User: How can an 88-residue minibinder grip a site that combines a strand's backbone, greasy side chains and acidic patches? The target is acyl-coenzyme A thioesterase 13 from Fabaceae.

Target sequence: MEDPSLQRVQRRITKLSDGEVEHEIEAVTAKGIRLLQARNGFLLCSYIVHDTVLDENGNWQPGAIATMIDIIGSLAVHSVTPKFNVSVDFTMSFYSTAKVQEEVEIEAKVVGQKGKLTSVIVDIRKKNNGEIIAMGKQWMSSTNVNSSRNQASKL

Starting binder: HFREINETLTFKGKKMRKLYKEVQKDVLYVLLRRFLGSSLSESELSDDLDKIDKALSGFDPDDDEFKVAVPLSDGTILRQRIVFDDDD

Model: The starting design pairs its first strand with the backbone of target Phe90, Met92 and Phe94, while its first helix lies across target Pro62 to Asp70. All structures and outcomes here are computed, not measured. Each mutant is built on and compared with the reference, the best design so far.

User: How do the binder edits Tyr29Phe and Phe35Thr affect the favourability of binding?

Model: It is predicted to be essentially unaffected. Phe29 keeps tyrosine's contact with target Ile25. Thr35 only grazes the target where phenylalanine rested on its Ser87 and Phe90, and the binder shifts.

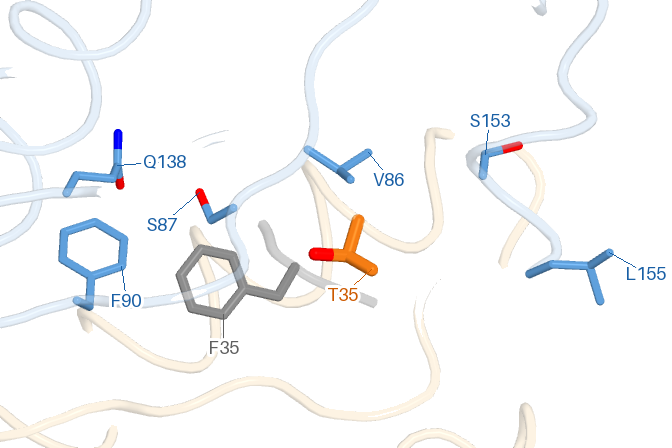
Phe35Thr near target Val86, Ser87 and Phe90, with the old side chain gray, the new orange and target residues blue. Each close-up shows one of several predicted models, with close polar atoms joined by dashes; only those that persist from model to model count as bonds in the text.

User: Do Thr10Trp and Phe35Leu improve, impair or maintain binding?

Model: They likely maintain it. Trp10 preserves the backbone hydrogen bonds to target Met92 and Phe94, which need no particular side chain. Leu35 loses target Phe90, again suggesting that this aromatic contact is dispensable.

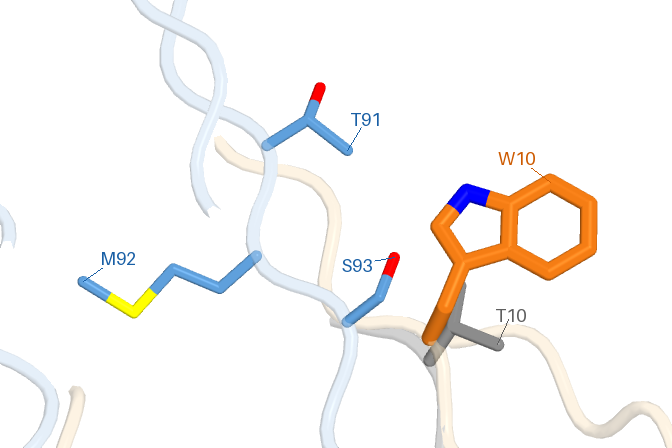
Thr10Trp beside target Thr91, Met92 and Ser93.

User: How would Lys15Ser and Arg34Asn change the interaction?

Model: They likely wouldn't change it. Lys15 only brushed the target. Asn34 gives up salt bridges to target Glu26 and Asp70, though binder Phe35 now leans on Asp70.

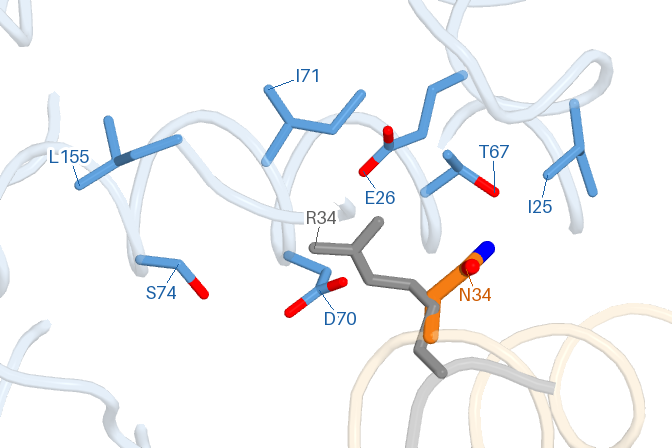
Arg34Asn near target Glu26, Thr67 and Asp70.

User: Would Glu7Lys and Lys12Arg make it bind any differently?

Model: No, essentially no differently in the model. Position 7 skims target Phe90 with either charge. Arg12, like lysine, bonds to the backbone of target Phe94 and lies against Phe94 and Tyr95.

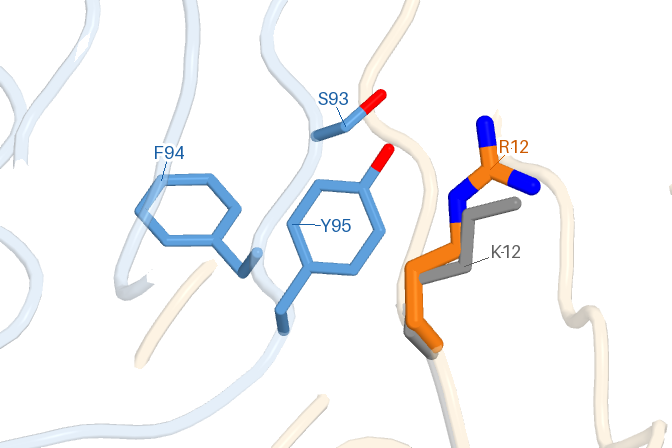
Lys12Arg beside target Ser93, Phe94 and Tyr95.

User: Do Tyr29Lys and Leu36Phe give better affinity?

Model: No, predicted affinity is about equal. Lys29 lets go of target Ile25, and position 36 makes no lasting contact before or after.

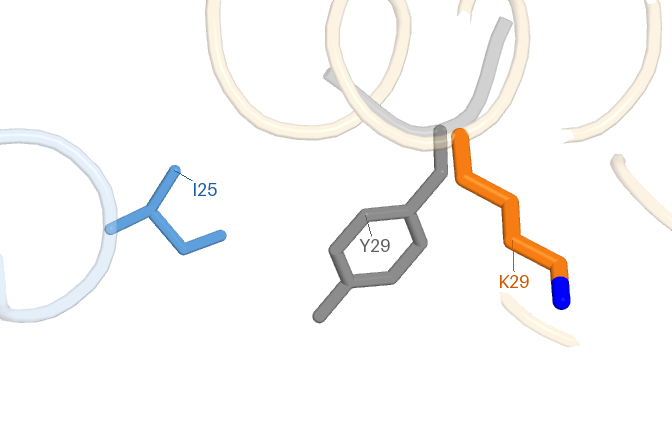
Tyr29Lys near target Ile25.

User: Do Arg3Lys and Leu31Tyr leave binding unchanged?

Model: Yes, it is predicted to stay about level. Lys3 loses arginine's hydrogen bond to the backbone of target Ser87, while Tyr31 takes over leucine's contact with target Phe90. The starting design remains the reference.

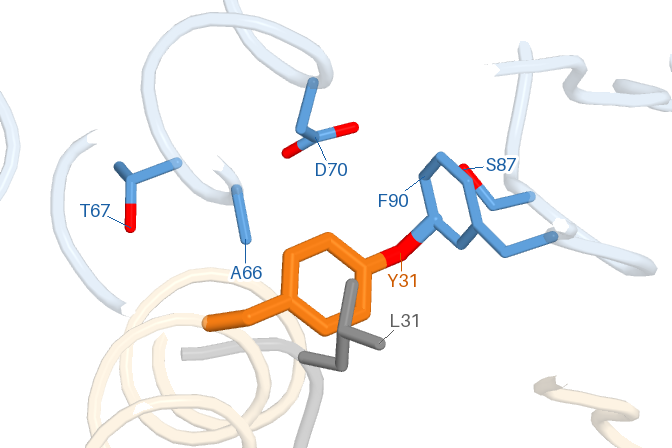
Leu31Tyr among target Ala66, Thr67, Asp70 and Phe90.

User: What do Val27Ile and Tyr29Trp do to the favourability of binding?

Model: Predicted favourability goes up, making this the new reference. Val27 touched target Ala66 and Phe94; the larger Ile27 keeps Phe94 and trades Ala66 for Pro62 and Gly63. Trp29 leaves target Ile25, and binder Leu9 gains target Phe94. A snugger hydrophobic fit is plausible, but neither edit is tested alone.

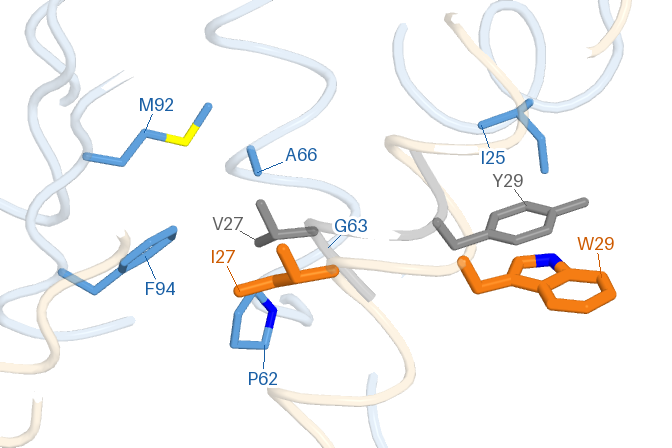
Val27Ile and Tyr29Trp near target Ile25, Pro62, Gly63 and Phe94.

User: Would Met16Gly and Leu31Met improve, impair or maintain binding?

Model: They likely impair it. Met16 covered target Phe94, Tyr95 and Ser96, whereas glycine offers only a backbone hydrogen bond to Tyr95. Met31 loses leucine's contact with target Ala66, and the binder moves. Lost packing, or glycine loosening the helix, could be responsible.

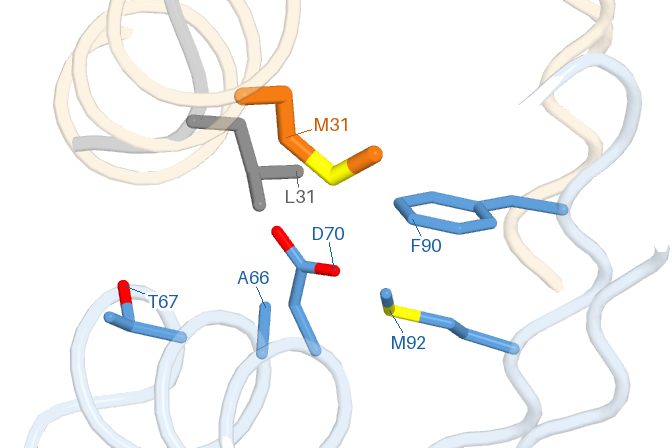
Leu31Met near target Ala66, Thr67 and Phe90.

User: How would Glu22Lys and Arg34Met alter the interaction?

Model: Probably very little. Position 22 stays clear of the target. Met34 swaps the salt bridges for contact with target Arg149 as the binder shifts, so those bridges again appear replaceable.

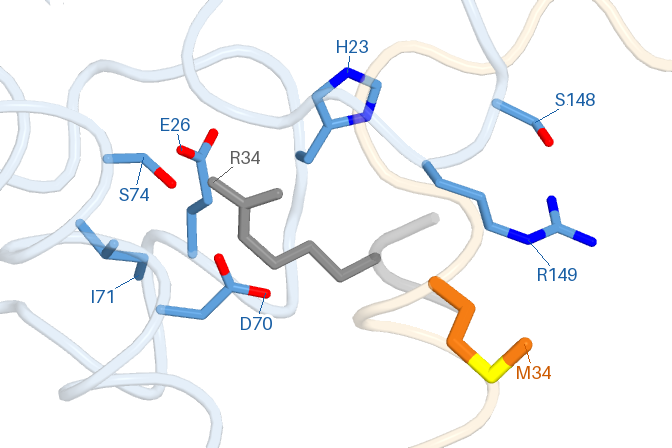
Arg34Met near target Glu26, Asp70 and Arg149.

User: Would it bind differently with Arg3Glu and Arg33Leu?

Model: Yes, more weakly, by prediction. Glu3 loses arginine's faint touch on target Val86, while Leu33 still meets target Ile25. The binder shifts and its Arg34 parts from target Glu26. Both edits make the binder more negative, which may suit this acidic site poorly.

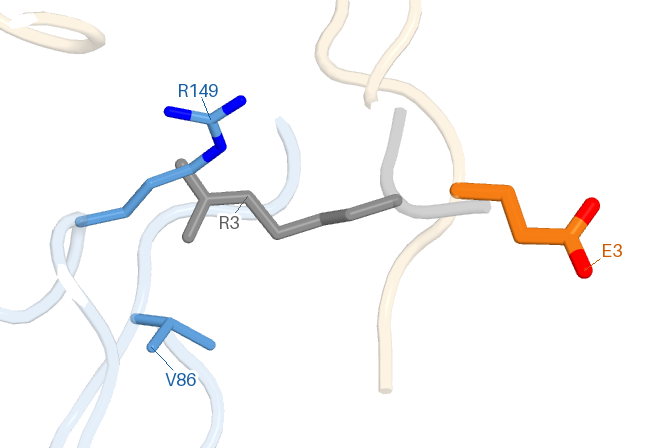
Arg3Glu near target Val86 and Arg149.

User: Is affinity better with Glu4Trp and Leu9Pro?

Model: No, predicted affinity is far poorer, and no reliable bound arrangement emerges. Glu4 was peripheral, but Leu9 sat on target Phe94, within the pairing strand. Proline lacks a backbone NH and distorts strands, making it the likelier cause, though tryptophan may contribute.

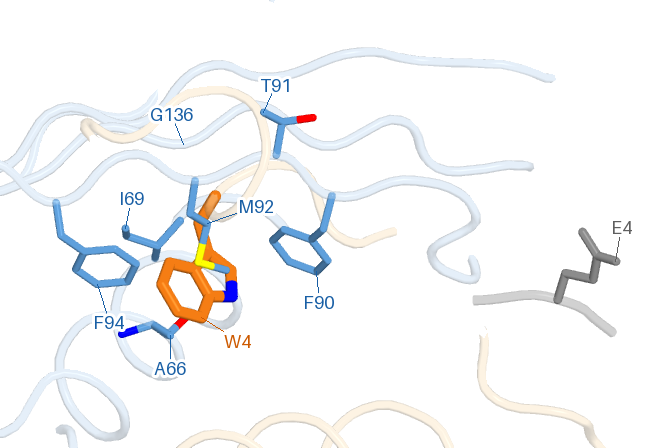
Glu4Trp laid onto the earlier design's pose, with target Phe90, Met92 and Phe94.

User: Do Val23Glu and Arg33Lys leave binding unchanged?

Model: No, predicted binding goes up sharply, and this becomes the reference. Val23 touched target Pro62; Glu23 instead hydrogen-bonds to target Asn57 and lies against Asp55, despite their like charges. Lys33 only skims target Ile25, where arginine rested. Binder Arg34 gains a backbone hydrogen bond to target His23 but loses the Glu26 bridge. The new polar contacts may help, though they don't clearly explain so large a gain, and the edits share the credit.

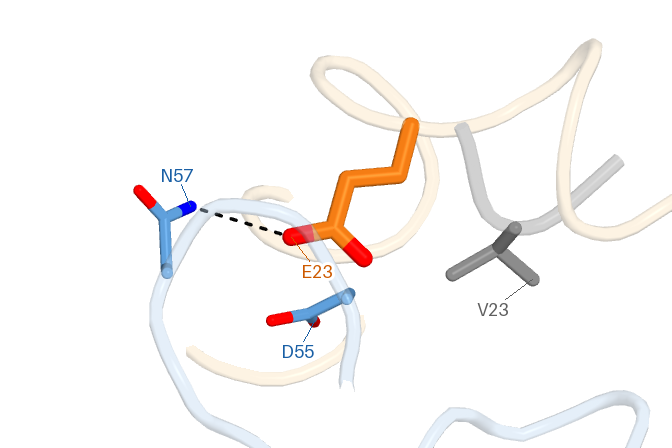
Val23Glu near target Asp55 and Asn57, with the old binder laid onto the new pose.

User: How do Thr10Ile and Phe11Met affect the favourability of binding?

Model: It falls steeply in the prediction. Thr10 bonded to the backbone of target Met92 and Phe94, and Phe11 nestled against target Pro62 and Phe94. Neither replacement holds a contact, and the binder is displaced. Since position 10 tolerated tryptophan earlier, losing the Phe11 ring is the stronger suspect.

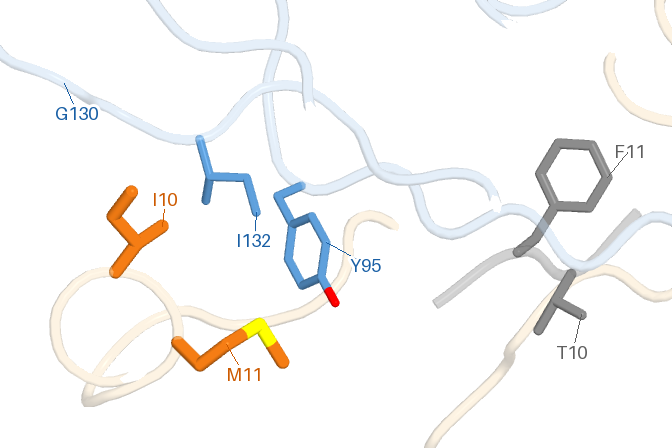
Thr10Ile and Phe11Met with target Tyr95, Gly130 and Ile132, the old binder laid onto the new pose.

User: Do Glu7Ile and Leu9Ile improve, impair or maintain binding?

Model: They likely impair it. Ile7 has less contact with target Phe90 than glutamate did, and Ile9 keeps target Phe94 but loses Met92. The binder shifts, pulling its Phe11 off target Pro62. Branching close to the backbone may fit poorly here.

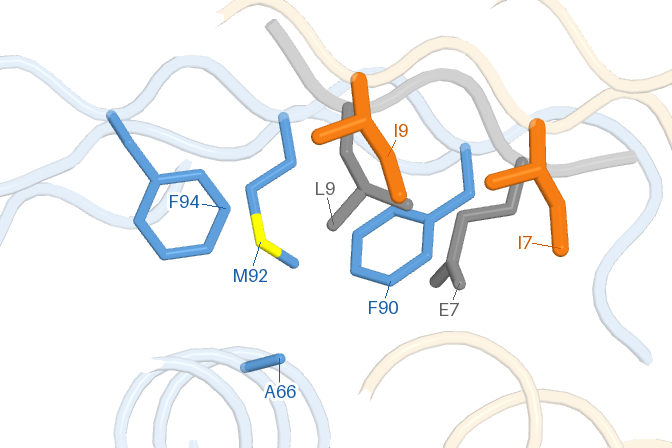
Leu9Ile and Glu7Ile near target Phe90, Met92 and Phe94.

User: How would Glu7Ile with Val30Asp change the interaction?

Model: It is expected to weaken. Ile7 again only grazes target Phe90, and Asp30 meets target Ile25 where valine rested on Gly63. Binder Leu9 and Phe11 lose target Phe94 and Pro62, respectively. Putting a charge at a hydrophobic contact may hurt, but a similar shift in both Glu7Ile mutants also implicates that shared edit.

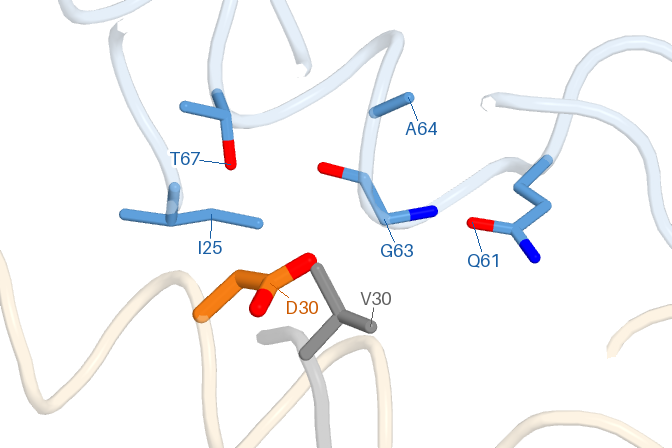
Val30Asp near target Ile25, Gly63 and Thr67.

User: Which design is best overall?

Model: The one carrying Val23Glu, Val27Ile, Tyr29Trp and Arg33Lys. Its interface is modelled with confidence, and its predicted binding is far better than the starting design's.

Final binder: HFREINETLTFKGKKMRKLYKEEQKDILWVLLKRFLGSSLSESELSDDLDKIDKALSGFDPDDDEFKVAVPLSDGTILRQRIVFDDDD

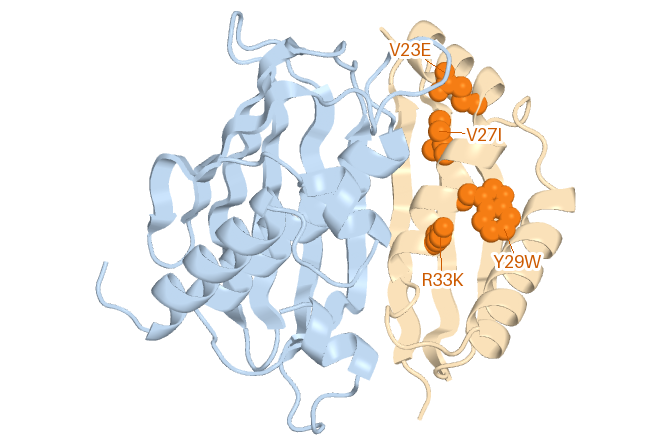
The final complex, with the target pale blue, the binder pale orange and side chains that differ from the start as orange spheres.

User: What does this target want from a binder?

Model: The predictions favour an unbroken strand, with binder positions 6, 8, 10 and 12 bonding to the target's backbone from Val88 to Phe94. They favour hydrophobic side chains around it: binder Leu9, Phe11 and Met16 over target Phe94, and Ile27, Val30 and Leu31 along target Pro62 and Gly63. Binder Glu23, accompanied by Lys33, supplies a hydrogen bond to target Asn57. Binder positions 29, 34 and 35 appear tolerant, at least in the earlier references.

The predictions disfavour mutants with proline in the strand, no ring at position 11, glycine at 16, isoleucine at 7, or an acid at 3 or 30. Each of those edits comes with a partner, so its individual cost remains an inference.